The target is a phage protein from Bacillus, possibly a single domain of it.

Target sequence: MDILGLDPRALATLGALEYTNRRNKLIEDSEKNIYECKEIKEILQSLPKEKQIEVLENQAHFEAVAKMIEQNNLILLEQMKALQLIQK

Starting nanobody, numbered sequentially along the chain: QVQLVESGGGLVQAGGSLRLSCAASGLTISNYILGWFRQAPGKEREFVAAIIRESLRKYADSVKGRFTISRDNSKNTQYLQMNSLKPEDTAVYYCAAVDLSDRSANPDFDYWGQGTQVTVSS

The two are predicted to dock like this:
Amino acid sequence: MDILGLDPRALATLGALEYTNRRNKLIEDSEKNIYECKEIKEILQSLPKEKQIEVLENQAHFEAVAKMIEQNNLILLEQMKALQLIQK
Amino acid sequence: QVQLVESGGGLVQAGGSLRLSCAASGLTISNYILGWFRQAPGKEREFVAAIIRESLRKYADSVKGRFTISRDNSKNTQYLQMNSLKPEDTAVYYCAAVDLSDRSANPDFDYWGQGTQVTVSS
Repeated sequence: MDILGLDPRALATLGALEYTNRRNKLIEDSEKNIYECKEIKEILQSLPKEKQIEVLENQAHFEAVAKMIEQNNLILLEQMKALQLIQK
Repeated sequence: QVQLVESGGGLVQAGGSLRLSCAASGLTISNYILGWFRQAPGKEREFVAAIIRESLRKYADSVKGRFTISRDNSKNTQYLQMNSLKPEDTAVYYCAAVDLSDRSANPDFDYWGQGTQVTVSS
């Protein structure tokens, strides 16, 4: 059966892979004191290390979801273009 | 019966290259998500590369720019080209596949090969 966008298994797999990459990057950066801004740095550094990791993992989770949506939209655009070519 | 069989592993000097192959039987790779994982001694298995769709490929940040995943549907085989190898790339490499006909949101890979050893000496 044809489906618009990405299959559920493909979305879930993409999300897991994006989460892993983003989580590793955020944690690696935090070990080097690299943060998006001064305010975020101050908030995180006021927390125990375990809590800092939890905050960064939550950020990676939401960013992975955003990537899933972005990729699904790109696939939908490709499918719309293909349908117009077939119809012509 | 689904089988995934890796080949092409071995010993290589740092800075060198290897090409891993994963021949599939019992499935048609064009209908699957394809991937490579690796496991170094004393570490958990980690993601290396995946083909999610024809135009959508993902890599672990540690291998981006050095490794390239590809496939040849006519040979029912996927590949991992590994360039600029480093000692930290030493691991057992596994190929894997996800059946897209299962509509669940399960992110786990369904099928796994037995693995091939890659050893990078300094």

Every structure and outcome here is a prediction of the interface, and none is a laboratory measurement.

## Mutant 1: V98L, S104P

With V98L and S104P in CDR3, the modelled interface deteriorates sharply, and no reliable pose emerges. In the starting design, V98 packs against the target's R9, and S104 hydrogen-bonds to it backbone to backbone. Proline lacks an amide hydrogen and may distort the loop, but either mutation could be responsible.

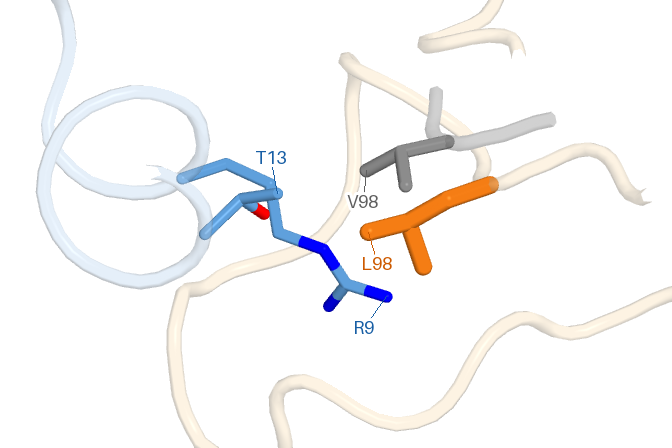
V98L beside target R9 and T13, with the old side chain gray, the new one orange and target residues blue. These views use one predicted model apiece and draw its polar contacts as dashes; some don't hold up in repeat predictions, and the text doesn't count them.

## Mutant 2: A50V, V98L

Pairing A50V in CDR2 with V98L improves the modelled interface, and this becomes the working design. A50 only grazes target L17, whereas the larger valine packs against it. L98 stays on target R9. Framework F47 gains target T20 and N21, and K58 gains target L17. Since V98L is tolerated here, S104P probably caused the earlier collapse.

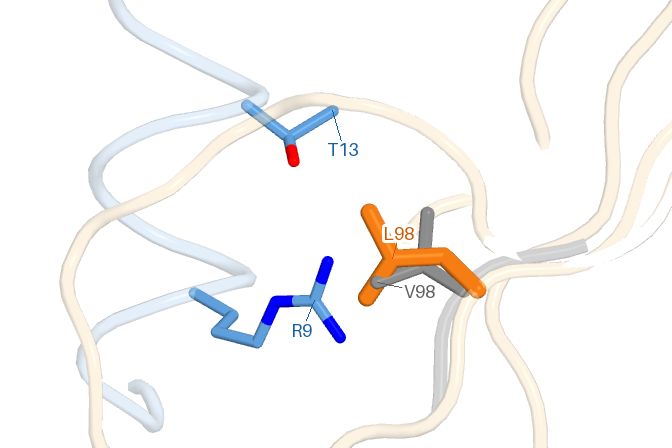
V98L with target R9 and T13.

## Mutant 3: Y59S, F109L

The modelled interface deteriorates severely under Y59S in CDR2 and F109L in CDR3. Y59 ordinarily offers a backbone hydrogen bond to target N21, and F109 rests on target T13. Removing two aromatic rings may weaken the packing that supports these loops, but the mutant has no dependable pose to inspect.

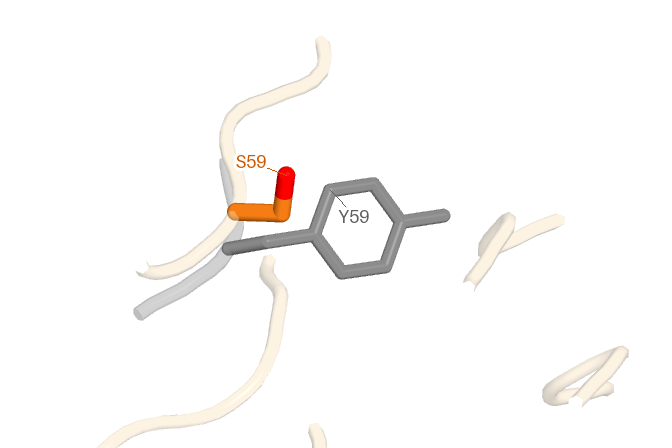
Y59S, with no target residue near enough to draw.

## Mutant 4: D102N, D110S

D102N and D110S in CDR3 bring a large deterioration, again without a credible pose. Both aspartates form salt bridges with target R9 in the working design. Their neutral replacements can hydrogen-bond but cannot balance arginine's charge, a likely reason for the loss.

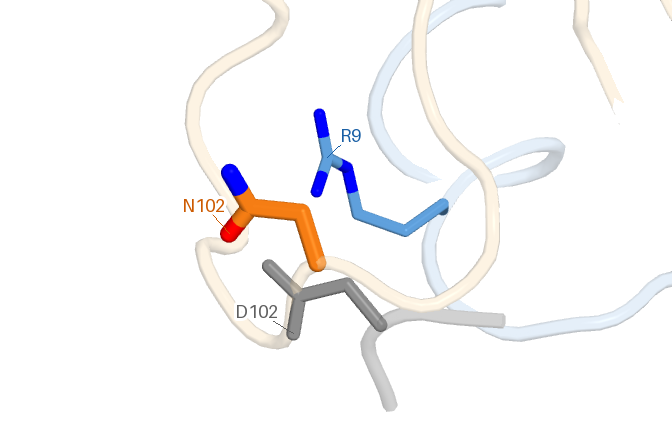
D102N near target R9.

## Mutant 5: K58R, D110S

When K58R in CDR2 accompanies D110S, the modelled interface deteriorates greatly. R58 keeps the salt bridge to target E18 and hydrogen-bonds to target Q71, but leaves target L17. S110 makes no lasting contact, so one salt bridge to target R9 disappears, as does D108's backbone bond to it. A new bond from S104 to that arginine apparently cannot compensate.

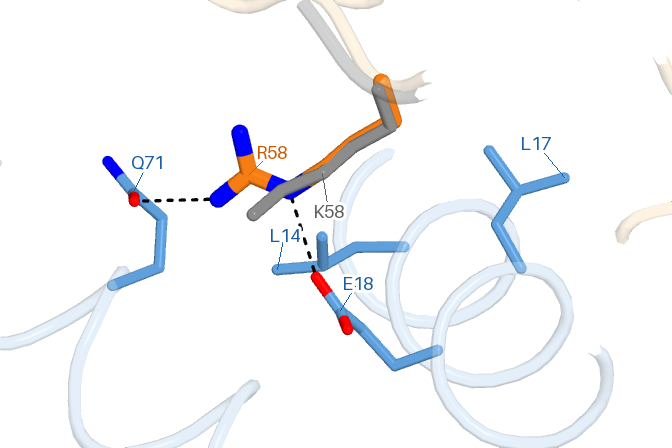
K58R among target L14, L17, E18 and Q71.

## Mutant 6: I52L, Y59Q

The CDR2 mutations I52L and Y59Q make the modelled interface deteriorate. Q59 preserves the backbone bond to target N21. L52 keeps target L14 but shifts from target A10 to T13, and L100 also loses target A10. Leucine's different branching may fit this surface less well, though losing the tyrosine could matter too.

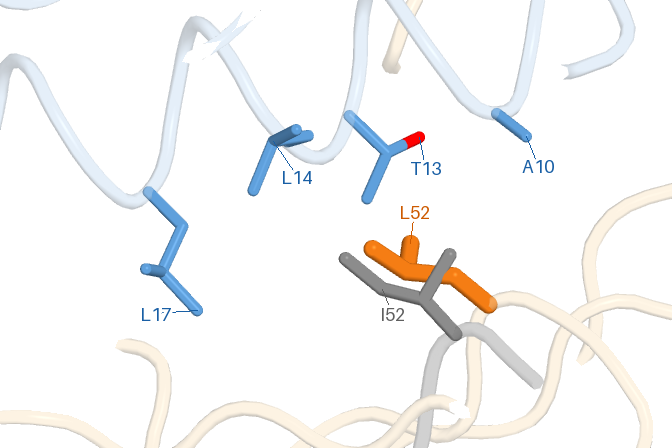
I52L with target A10, T13, L14 and L17.

## Mutant 7: R57L, K58F

R57L and K58F in CDR2 leave the modelled interface essentially unchanged, so the working design stands. Neither residue at position 57 steadily contacts the target. F58 packs on target L17 and E18, giving up L14 and the salt bridge. That charge pair therefore looks dispensable.

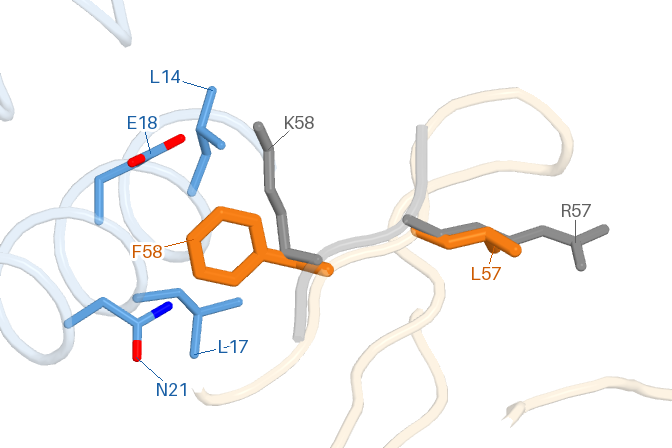
K58F and R57L with target L14, L17, E18 and N21.

## Mutant 8: L56T, S104A

A steep deterioration follows L56T in CDR2 and S104A in CDR3. T56 still packs on target Q71 and adds a hydrogen bond to it. In the working design S104 only brushes target P8 and R9, and alanine still brushes R9. These contacts do not explain so large a loss.

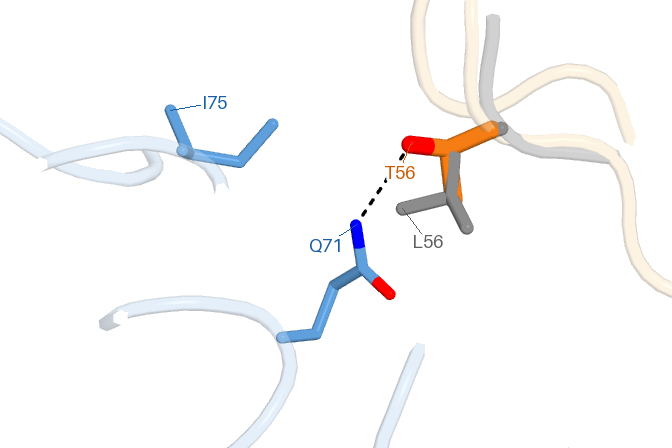
L56T beside target Q71 and I75.

## Mutant 9: S104Y, D110N

With S104Y and D110N in CDR3, the modelled interface deteriorates drastically and no trustworthy pose remains. Tyrosine may crowd target P8 and R9, which serine merely skims. Asparagine resembles aspartate in shape but lacks the charge for D110's salt bridge to target R9. Either could account for the result.

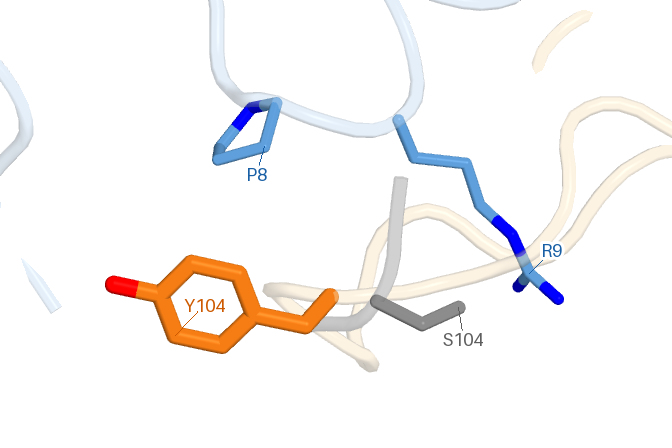
S104Y near target P8 and R9.

## Mutant 10: K58V, R103S

K58V in CDR2 with R103S in CDR3 improves the modelled interface, and both enter the working design. V58 retains target L17 while giving up L14 and the E18 salt bridge, and L56 now packs on target L14. Position 103 only grazes target P8 before and after. A compact hydrophobe may suit the leucine patch, or removing positive charge near target R9 may help; the effects cannot be separated.

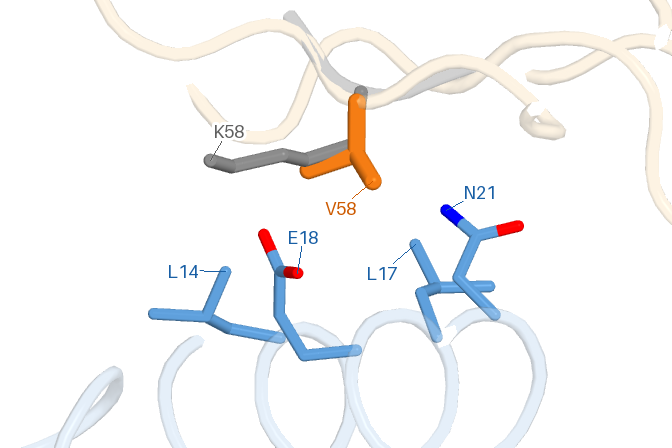
K58V with target L14, L17, E18 and N21.

## Mutant 11: R53W, S103P

The modelled interface deteriorates with R53W in CDR2 and S103P in CDR3. R53 packs on target I75 and forms a salt bridge with target E78. Tryptophan keeps I75 and adds target L6, but cannot pair with the glutamate. P103 loses the faint contact with target P8 and may also constrain the loop.

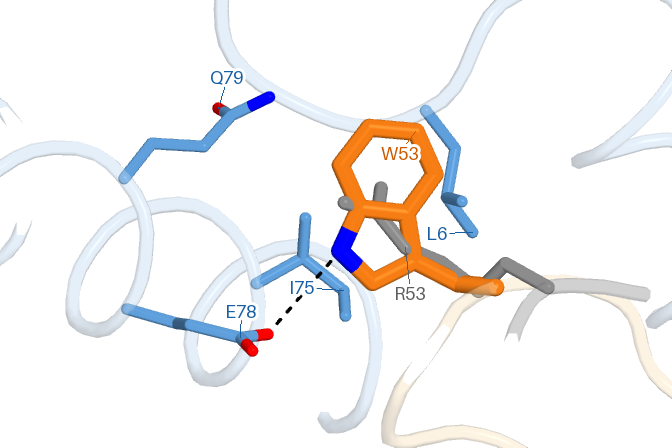
R53W among target L6, I75, E78 and Q79.

## Mutant 12: R53L, L56E

Combining R53L and L56E in CDR2 causes a major deterioration. Like tryptophan, L53 reaches target L6 and I75 but forfeits the salt bridge. E56 keeps target Q71, abandons target L14 and sits close to target E18. Repulsion between the glutamates plausibly compounds the lost hydrophobic packing.

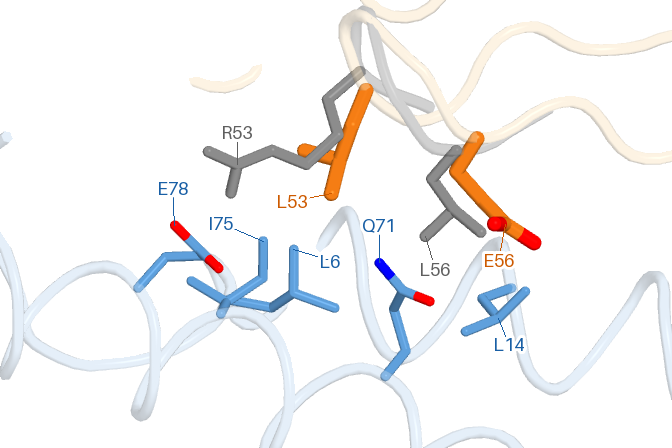
R53L and L56E with target L6, L14, Q71, I75 and E78.

## Mutant 13: V50I, S104T

Under V50I in CDR2 and S104T in CDR3, the modelled interface deteriorates heavily. Each adds one carbon and keeps its contacts, I50 on target L17 and T104 lightly on target P8 and R9. However, I52 loses target L14, and R53 moves from target I75 and E78 to G5 and D7. The extra bulk may displace CDR2.

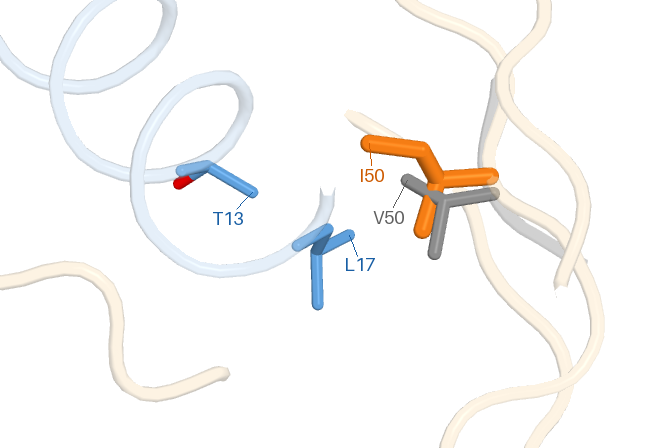
V50I beside target T13 and L17.

## Mutant 14: S55T, D108S

S55T in CDR2 and D108S in CDR3 make no appreciable difference and are not kept. Position 55 loses its marginal contacts with target I75 and E78. S108 retains the bond to target R9, which uses the binder's backbone and so need not depend on aspartate. R53 loses its salt bridge to target E78, suggesting that this pair is not essential.

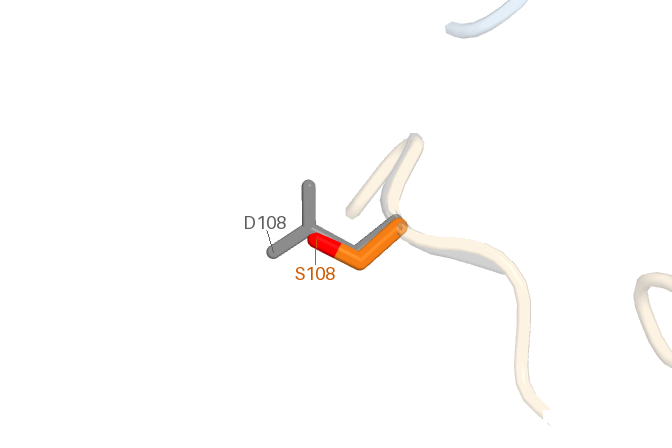
D108S, with no target residue within drawing range.

## Mutant 15: I33A, L98P

I33A in CDR1 and L98P in CDR3 lead the modelled interface to deteriorate. I33 covers target A10 and T13, which alanine seems too short to reach, and P98 scarcely meets target R9. R53 and L100 also lose their packing. New contacts from D102 to target R9 and A105 to target P8 appear insufficient to offset this.

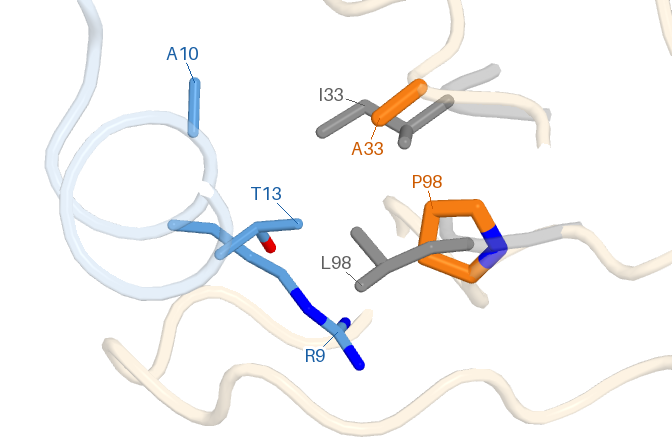
I33A and L98P with target R9, A10 and T13.

## Mutant 16: L98G, L100T

The modelled interface holds about level with L98G and L100T in CDR3, and the working design stays. G98 only skims target R9, while T100 leaves target A10 and brushes D7. Neighbours may compensate: I33 gains target R9, I52 gains target T13, and R53 trades target I75 and E78 for a salt bridge with D7. Neither leucine seems indispensable.

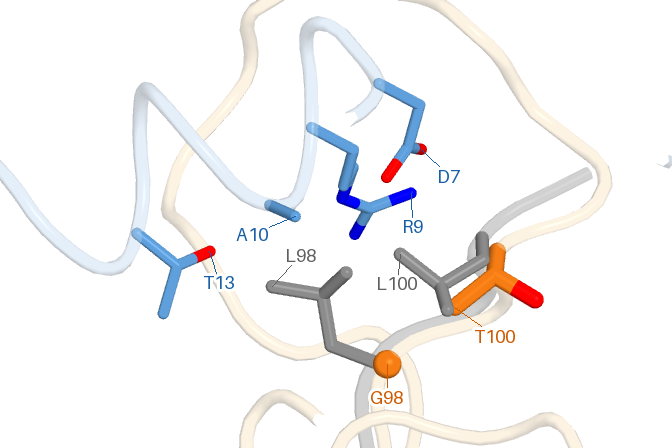
L100T and L98G with target D7, R9, A10 and T13.

## The final design

Mutant 10 is the best overall, carrying A50V, K58V, V98L and R103S. Its modelled interface improves greatly on the start, although the prediction is only moderately confident.

Final sequence: QVQLVESGGGLVQAGGSLRLSCAASGLTISNYILGWFRQAPGKEREFVAVIIRESLRVYADSVKGRFTISRDNSKNTQYLQMNSLKPEDTAVYYCAALDLSDSSANPDFDYWGQGTQVTVSS

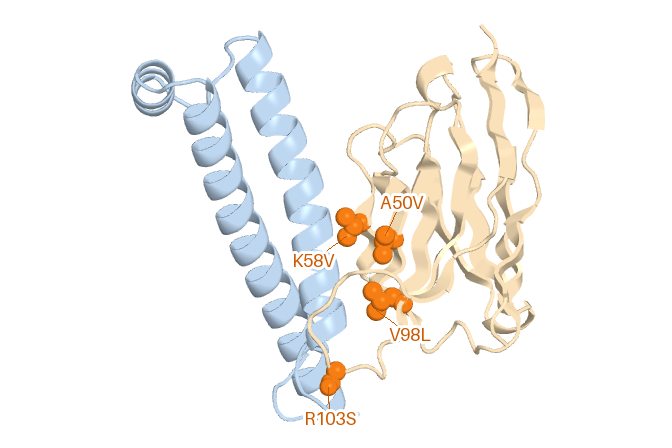
The final complex, with the target pale blue, the binder pale orange and side chains that differ from the start as orange spheres.

## What this target wants

The predictions favor a CDR3 that surrounds target R9 with acidic side chains at 102 and 110 and backbone hydrogen bonds from 99, 106 and 108. Along the target's helix from A10 to L17, they favor hydrophobic cover from I33, F47, I52, L56, P107 and F109, with compact valines at 50 and 58. Y59 and D61 add backbone bonds to target N21. Arginine at 53 is preferred to the hydrophobes tried, although its salt bridge to target E78 is expendable, as is the one from position 58 to target E18.

The predictions argue against neutralizing D110, replacing S104, placing an acid at 56, enlarging V50 or trimming I33. Each of these was tested alongside another mutation, so the individual cautions remain inferences.